The site on this target, an HNH endonuclease family protein from Enterobacteriaceae, poses a mixed chemical problem. Its helices offer hydrophobic patches edged with amides and histidines, while its loops put acidic side chains close to an arginine. An antibody has to cover the greasy parts while finding partners for the polar groups it buries.

Target sequence: MPFDSVINQINQHADNSGFIAALDEDLYEPRPNQVNLIKAILLRLDMEQQDESVIKTYTGRITIEHILPQALVNEYWINRFQPQEHVYWLHKIGNLTLISGSKNSEAQHYDFIKKKSIYEKLNSKSSFDLTKDVCNSSEWGLAELKMRHEKNENAIEEALVGLTYLKSSTRNNVAVELSKS

Starting antibody Fv: VH: DVQLQESGPSLVKPSQTLSLTCSVTGDSIRSIDVSWIRKFPGNRLEYMGYVNILGLADYNPSLKSRISITRDTSKNQYYLDLNSVTTEDTATYYCANLKKSYWGQGTLVTVSA VL: DIVLTQSPATLSVTPGNSVSLSCRASQSVGYYLHWYQQKSHESPRLLIKAILLPMSGIPSRFSGSGSGTDFTLSINSVETEDFGMYFCQQSGGSTDTFGGGTKLEIK

Predicted structure:
């Protein structure tokens, strides 16, 4: 799906309170068209953090990353999230970001310090401002997740309400890797 | 609160297309994920597919060749079309938002000559 | 498709006793395992989301547990309004599936 087409679909829901309310619910599902929706939303958020004078083009595989991992096995996360909090927040927009390349299944369980190191390494090759922002935190617990969740919802709501026309002729096709989790 | 209600024919002949409408009403939500689920005689439930808030559909692979799920956001209506039905398609059909557990009452569709 | 196998198919219980209903997945579903109740002539009702998250208004006697492929719905001190069908459902695969159900009936 071309990047401009995805942005246009999101913008078509700008006045729909149901769309904003849906962003507050569990967003991530592994089904292909849901994965494409999530990537589109996260790419839209990444663009809101860019300086308008900066032209950014991304090609290649883009992967949705759970900051709080799907498996609660590392002591770092266990000590910061109760099981009910983990299940509740795991798939919310505040816990999702973008990285370039394929997921490493072992890396999914790393603590936040290791995850930051990986994010910084990947961003040196392909930059997501959305993910750089995550790296500015020294730790990641419930408070940080909640703050990011509200920030992401507000940013999407503002983009949909405002005239946030993108430089579509200078933003080339974002190659969205369909069917990949 | 959001309410869903299925409507459509209760009897369909084999080889025809089963067409159902899900009407969504309530105070606040105009664009939701809508799934279609059917319950066969004998209480077996089958997920048929859904349409997401952008209008993109995903289908159960077993039905993919003959199913279509669409929507009209201006009417808050969601549609199921199932082509080339047989008597094995006799079931109670539900529309639902599975995340919030909003379910229609279900409509029995019998496929019979 | 991910096959969900529920056991037992029927469970007879005297009100006041506790029961456990089993759901086994043919492969790991992560936290994408949900429990529904369906009483006669009613639509399914989501009880427990994501293994262990009770929905609003669900009595505390209902709880979920498990991981990977083996999941349990527990009902402490069954009440007469609890009789009916119970289904597990997974949303972790490329398509959702339901278990065959467990009928909870009065002994």
């Amino acid at each position: 799906m071309p990047f401009d087409s995805v942005i246009n679909q999101i913008n078509q829901h700008a006045d729909n309170s149901g769309f904003i309310a849906a962003l507050d619910e569990d967003l991530y599902e592994p089904r292909p068209n849901q994965v494409n929706l999530i990537k589109a939303i996260l790419l839209r958020l990444d663009m809101e953090q860019q300086d308008e004078s900066v032209i950014k083009t991304y090609t290649g595989r883009i992967t949705i990353e759970h900051i709080l991992p799907q498996a609660l096995v590392n002591e770092y996360w266990i000590n910061r999230f109760q099981p009910q909090e983990h299940v509740y927040w795991l798939h919310k927009i505040g816990n999702l970001t973008l990285i370039s390349g394929s997921k490493n299944s072992e890396a999914q369980h790393y603590d936040f310090i290791k995850k930051k190191s990986i994010y910084e390494k990947l961003n040196s090759k392909s930059s997501f401002d959305l993910t750089k922002d995550v790296c500015n935190s020294s730790e990641w617990g419930l408070a940080e997740l909640k703050m990011r969740h509200e920030k992401n919802e507000n940013a999407i709501e503002e983009a949909l309400v405002g005239l946030t026309y993108l430089k579509s002729s200078t933003r080339n096709n974002v190659a969205v890797e369909l069917s990949k989790s | 609160d959001v309410q869903l209600q299925e409507s459509g024919p209760s009897l369909v002949k084999p080889s025809q297309t089963l067409s159902l409408t899900c009407s969504v009403t309530g105070d606040s939500i105009r664009s939701i994920d809508v799934s279609w689920i059917r319950k066969f005689p004998g209480n077996r439930l089958e997920y048929m597919g859904y349409v997401n808030i952008l209008g993109l559909a995903d289908y159960n692979p077993s039905l993919k060749s003959r199913i279509s799920i669409t929507r009209d956001t201006s009417k808050n209506q969601y549609y199921l079309d199932l082509n080339s039905v047989t008597t094995e398609d006799t079931a109670t059909y539900y529309c639902a938002n599975l995340k919030k557990s909003y379910w229609g009452q279900g409509t029995l569709v019998t496929v019979s000559a | 498709d991910i096959v969900l196998t529920q056991s037992p198919a029927t469970l007879s219980v005297t009100p006041g006793n506790s029961v456990s209903l089993s759901c086994r997945a043919s492969q790991s579903v992560g936290y994408y395992l949900h429990w529904y109740q369906q009483k006669s002539h009613e639509s399914p009702r989501l009880l427990i989301k994501a293994i262990l998250l009770p929905m609003s208004g669900i009595p505390s006697r209902f709880s979920g547990s498990g991981s990977g492929t083996d999941f349990t719905l527990s009902i402490n001190s069954v009440e007469t309004e609890d009789f009916g069908m119970y289904f597990c459902q997974q949303s972790g695969g490329s398509t959702d599936t339901f278990g065959g159900g467990t009928k909870l009936e009065i002994k």

All structures and outcomes here are computed, with changes in binding inferred from models of the complex rather than measured. Numbering runs sequentially along each chain instead of following an antibody scheme. Antibody residues are labelled heavy or light, and all others belong to the target.

## Step 1: Heavy S31N

Heavy S31, in CDR-H1, only grazes target G18. With asparagine in its place, predicted affinity rises, and this becomes the best design so far.

Heavy N31 packs against G18 and hydrogen bonds to N16 and the backbone of F19. The longer amide probably reaches polar partners that serine cannot, enough to outweigh a lost salt bridge between heavy K100 and E25.

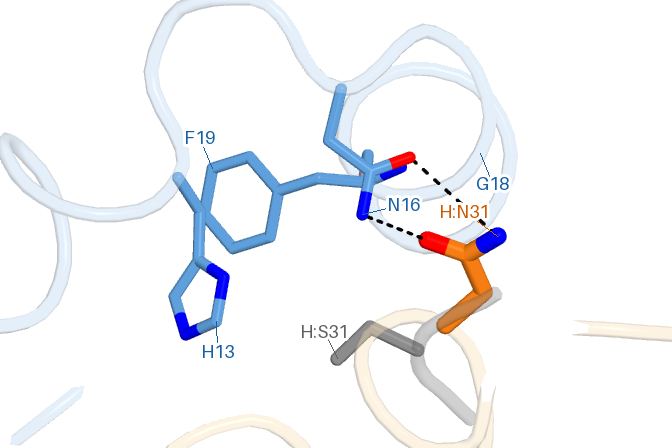
Heavy S31N beside target H13, N16, G18 and F19, with the old side chain gray, the new one orange and the target's residues blue. Only one of the repeated predictions is pictured each time, with dashes for its possible hydrogen bonds; the text counts only contacts that most of the models share.

## Step 2: Heavy R30F and heavy A57S

Heavy R30 rests against H13, and heavy A57 hydrogen bonds to N33 through its backbone. Changing them to phenylalanine and serine makes predicted affinity fall.

Heavy S57 keeps the backbone bond, but heavy F30 finds no lasting contact. Losing arginine beside this polar stretch is the likelier cost, though the pair cannot be separated here.

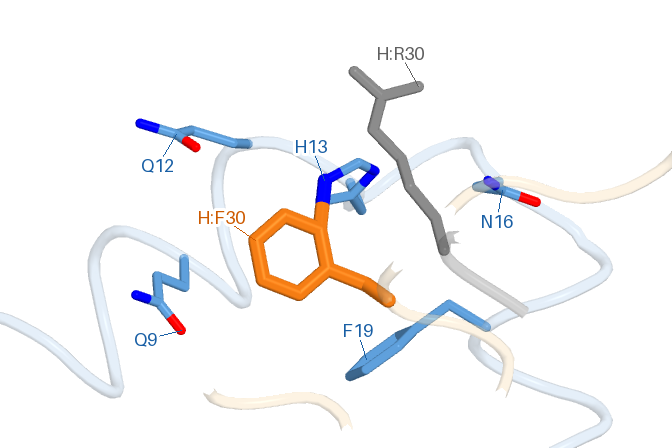
Heavy R30F with target Q9, Q12, H13, N16 and F19.

## Step 3: Heavy L56F and light Y31R

Heavy L56 lies against M1 and N33. Light Y31 hydrogen bonds to H86 and packs against H86, V87 and L90. With both replaced, predicted affinity falls sharply.

Heavy F56 now touches S5, V6, Q9 and N33, while light R31 loses the hydrogen bond and the L90 contact. Arginine may cover this partly hydrophobic helix poorly, or phenylalanine may be too bulky.

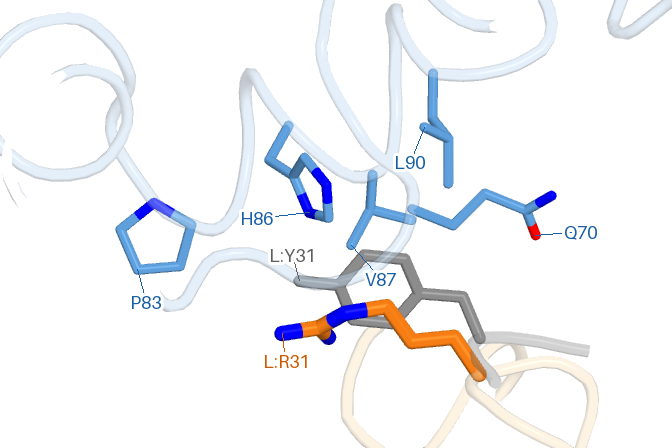
Light Y31R with target Q70, P83, H86, V87 and L90.

## Step 4: Heavy N31Y and light G93S

This step changes heavy N31, with its bonds to N16 and F19, and light G93, which brushes P30. Predicted affinity holds about steady, so heavy N31 stays.

Heavy Y31 hydrogen bonds to the D15 backbone and packs against D15, G18 and F19, plausibly an even trade. Light S93 remains at the fringe of P30.

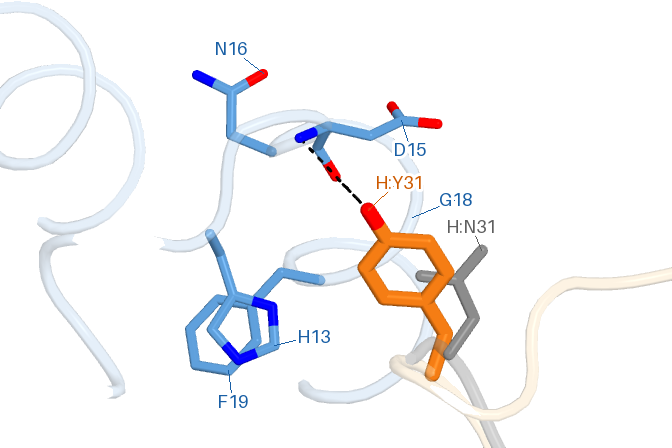
Heavy N31Y with target H13, D15, N16, G18 and F19.

## Step 5: Light Y32K

Light Y32 packs against H91 and hydrogen bonds to both H91 and the Y28 backbone. Lysine leaves predicted affinity essentially unchanged and is not kept.

Light K32 preserves the Y28 bond and the H91 packing, so the ring seems dispensable. Elsewhere, heavy R30 gains a salt bridge to D15 while heavy D58 loses a hydrogen bond to N33, changes that may offset each other.

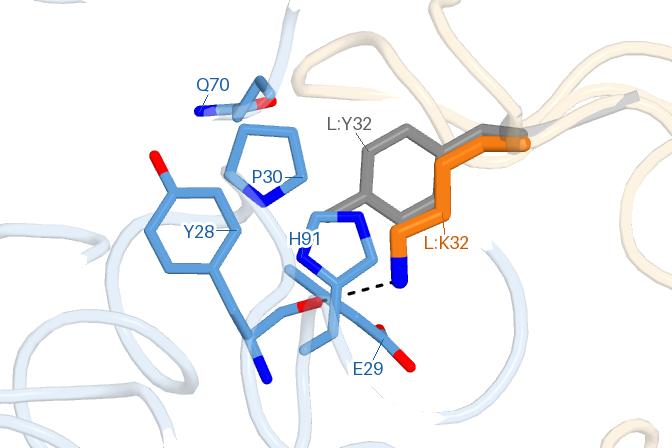
Light Y32K with target Y28, E29, P30, Q70 and H91.

## Step 6: Heavy D58T

Heavy D58 packs against N33 and hydrogen bonds to its side chain and backbone. Predicted affinity falls when threonine takes over.

Heavy T58 retains only the side-chain bond. A carboxylate can accept hydrogen bonds through both oxygens, which probably suits N33 better than a lone hydroxyl does.

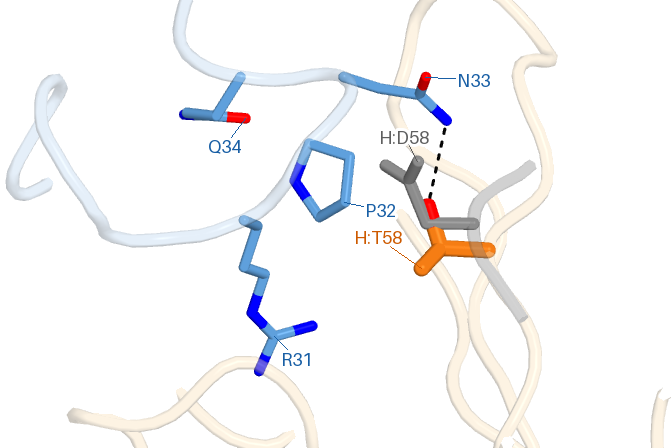
Heavy D58T with target R31, P32, N33 and Q34.

## Step 7: Heavy N52E and heavy L56F

Heavy N52 sits loosely by N33, Q34 and L37, and heavy L56 touches M1 and N33. Together, the substitutions bring a large fall in predicted affinity.

Heavy E52 brings a charge near Q34 and L37 without forming a salt bridge. Heavy F56 leaves N33 and lies along M1, S5, V6 and Q9. Phenylalanine has now featured in two steep losses, which makes it suspect, although each time it had company.

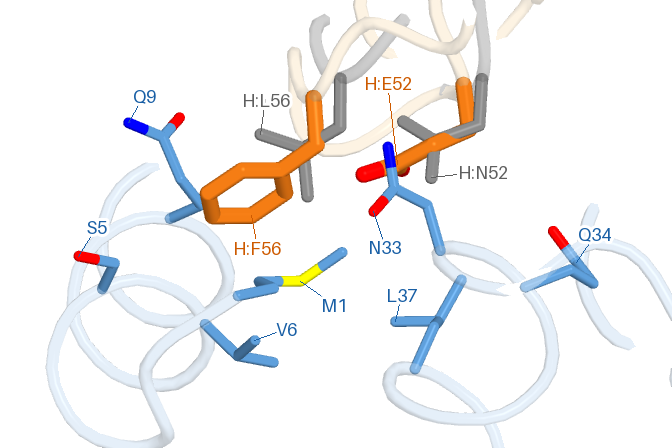
Heavy L56F and heavy N52E with target M1, S5, V6, Q9, N33, Q34 and L37.

## Step 8: Heavy N31R and light A50Y

Arginine replaces heavy N31, the partner of N16, G18 and F19, and tyrosine replaces light A50, which hardly reaches V87. Predicted affinity falls.

Heavy R31 forms a salt bridge with D15, and light Y50 bonds to D26 and packs against D26, V87 and H91. However, the asparagine's hydrogen bonds disappear, as do those from light Y31 to H86 and light Y32 to Y28. The added bulk may displace neighbours that were already well placed.

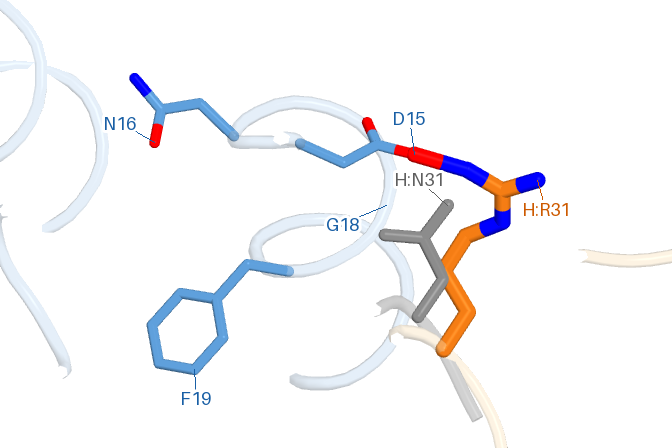
Heavy N31R with target D15, N16, G18 and F19.

## Step 9: Heavy N31W and light L52A

Heavy N31, bonded to N16 and F19, becomes tryptophan, while light L52, packed against Q84 and V87, becomes alanine. There is little change in predicted affinity, and neither is adopted.

Heavy W31 spreads over H13, D15, G18 and F19, whereas light A52 loses steady contact. A gain on one chain could be masking a loss on the other.

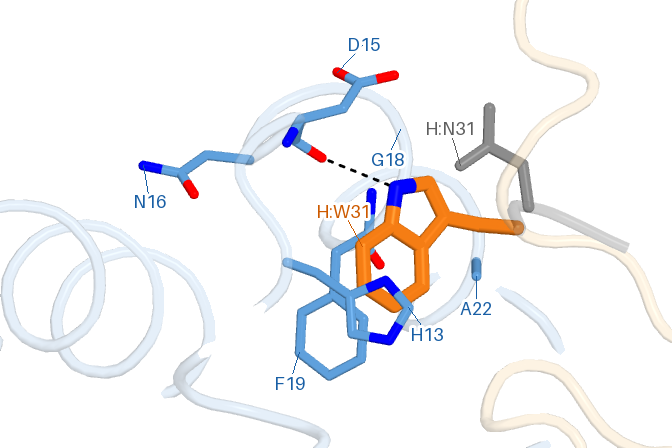
Heavy N31W with target H13, D15, N16, G18, F19 and A22.

## Step 10: Light D96E

Light D96 forms a salt bridge with target R31. Lengthening it to glutamate lowers predicted affinity.

The bridge survives, but light E96 also comes close to the acidic E29. Aspartate seems long enough to reach the arginine and short enough to avoid that repulsion.

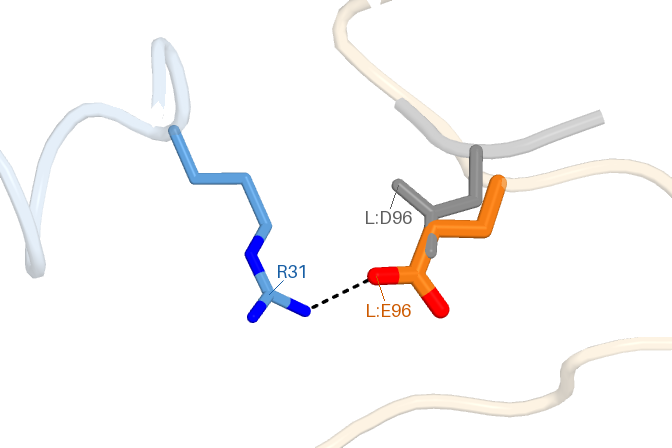
Light D96E with target R31.

## Step 11: Heavy K100R

Heavy K100, in CDR-H3, leans on E25. Predicted affinity stays about level with arginine, so lysine remains.

Heavy R100 only skims A21, A22 and E25. Loosening this contact costs little, which suggests a peripheral position.

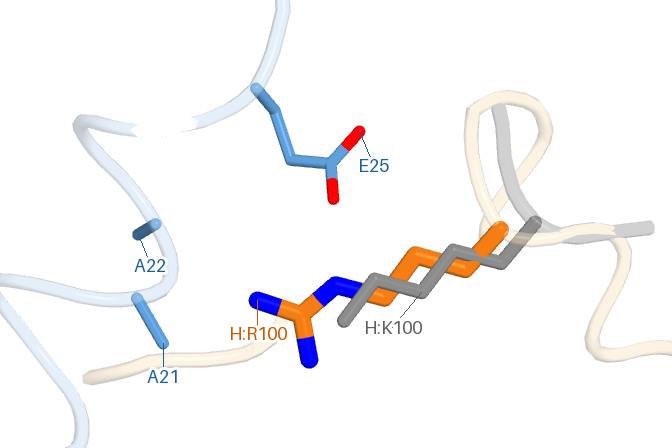
Heavy K100R with target A21, A22 and E25.

## Step 12: Heavy N52T and heavy L56G

Heavy N52, loosely beside N33, Q34 and L37, becomes threonine, and heavy L56 gives up the side chain that touches M1 and N33. The result is a fall in predicted affinity.

Heavy T52 packs against N33, but heavy G56 scarcely reaches it, and heavy D58 loses its hydrogen bonds there. Either substitution could be unsettling the way CDR-H2 holds N33.

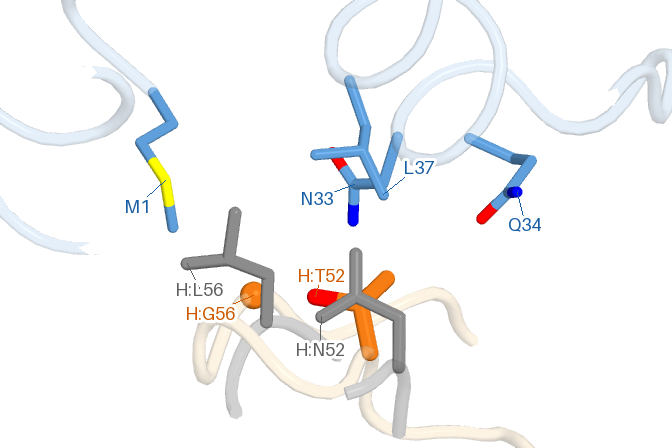
Heavy N52T and heavy L56G with target M1, N33, Q34 and L37.

## Step 13: Heavy I53V and light Y32R

Heavy I53 packs against F19 and L37, while light Y32 engages Y28 and H91. With valine and arginine in their places, predicted affinity falls steeply.

Light R32 keeps the hydrogen bonds, though not the H91 packing. Heavy V53 loses the hydrophobic patch and just brushes H13, and heavy D58 again loses its bonds to N33. Since light position 32 tolerates lysine, the shortened isoleucine is the stronger suspect, but it is not tested alone.

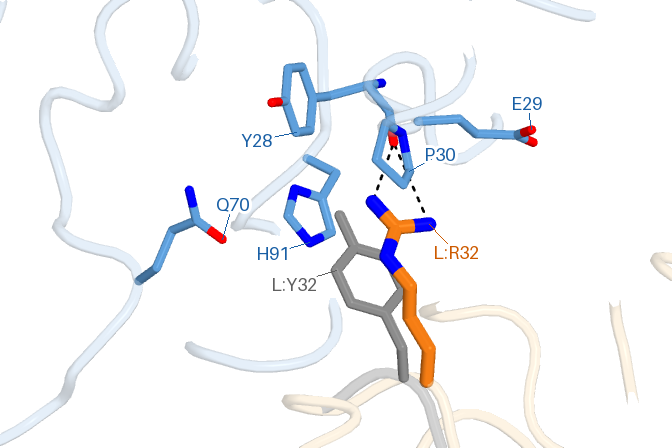
Light Y32R with target Y28, E29, P30, Q70 and H91.

## Step 14: Heavy A57S and light Y32K

Heavy A57 bonds to N33 through its backbone, and light Y32 contacts Y28 and H91. This time predicted affinity rises, and both substitutions are carried forward.

Heavy S57 keeps the backbone bond, and light K32 behaves as in step 5. Heavy R30 again bridges to D15, but now heavy D58 keeps its hold on N33 and heavy N52 packs against L37. Lysine alone made no clear difference, so serine appears to help in its presence, though serine's own contacts do not explain how.

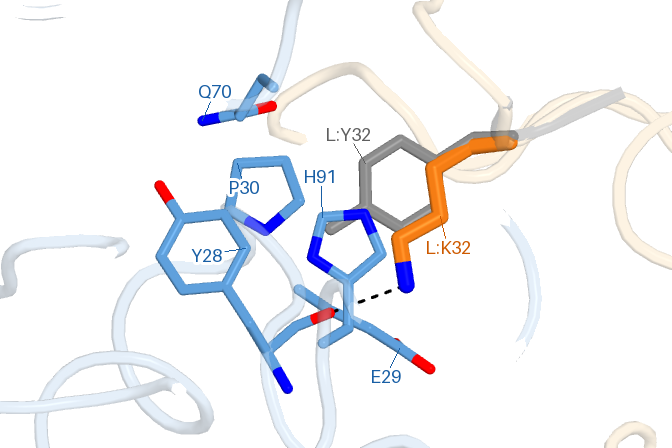
Light Y32K with target Y28, E29, P30, Q70 and H91.

## What this target wants

The best design overall carries heavy S31N, heavy A57S and light Y32K. Its predicted affinity is far above that of the start, and its modelled interface is moderately confident.

Final antibody Fv: VH: DVQLQESGPSLVKPSQTLSLTCSVTGDSIRNIDVSWIRKFPGNRLEYMGYVNILGLSDYNPSLKSRISITRDTSKNQYYLDLNSVTTEDTATYYCANLKKSYWGQGTLVTVSA VL: DIVLTQSPATLSVTPGNSVSLSCRASQSVGYKLHWYQQKSHESPRLLIKAILLPMSGIPSRFSGSGSGTDFTLSINSVETEDFGMYFCQQSGGSTDTFGGGTKLEIK

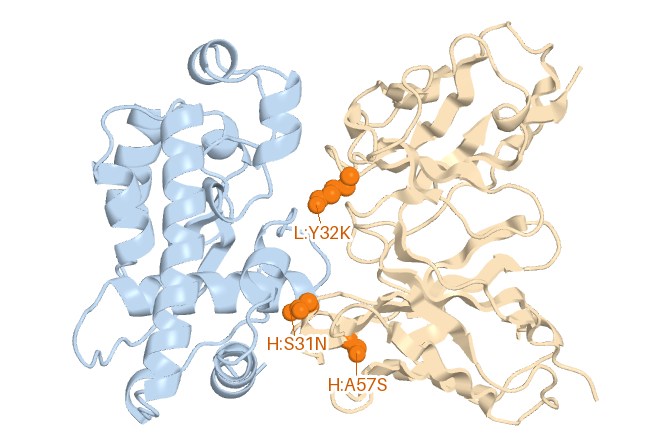
The whole final complex, with the target pale blue, the binder pale orange and the side chains that differ from the start as orange spheres.

The predictions favor a CDR-H2 that combines hydrophobic packing with a polar grip. Heavy I53 and L54 cover the patch around F19 and L37, while heavy N52, L56, D58 and the backbone of heavy S57 surround N33. In CDR-H1, they favor arginine at heavy 30 for D15 and asparagine at heavy 31 for N16, with aromatics at heavy 31 apparently tolerated.

On the light chain, the favored residues are tyrosine at 31 for H86, V87 and L90, and lysine at 32, alongside heavy S57, for the Y28 backbone and H91. The charged loop is met by the short acid light D96 at target R31 and by heavy K99 at E29.

The clearest things to avoid are a longer acid at light 96 and threonine at heavy 58. Paired substitutions also caution against shortening heavy I53 or putting phenylalanine or glycine at heavy 56. Throughout, new contacts tend to bring no predicted gain when they come at the expense of established packing and hydrogen bonds.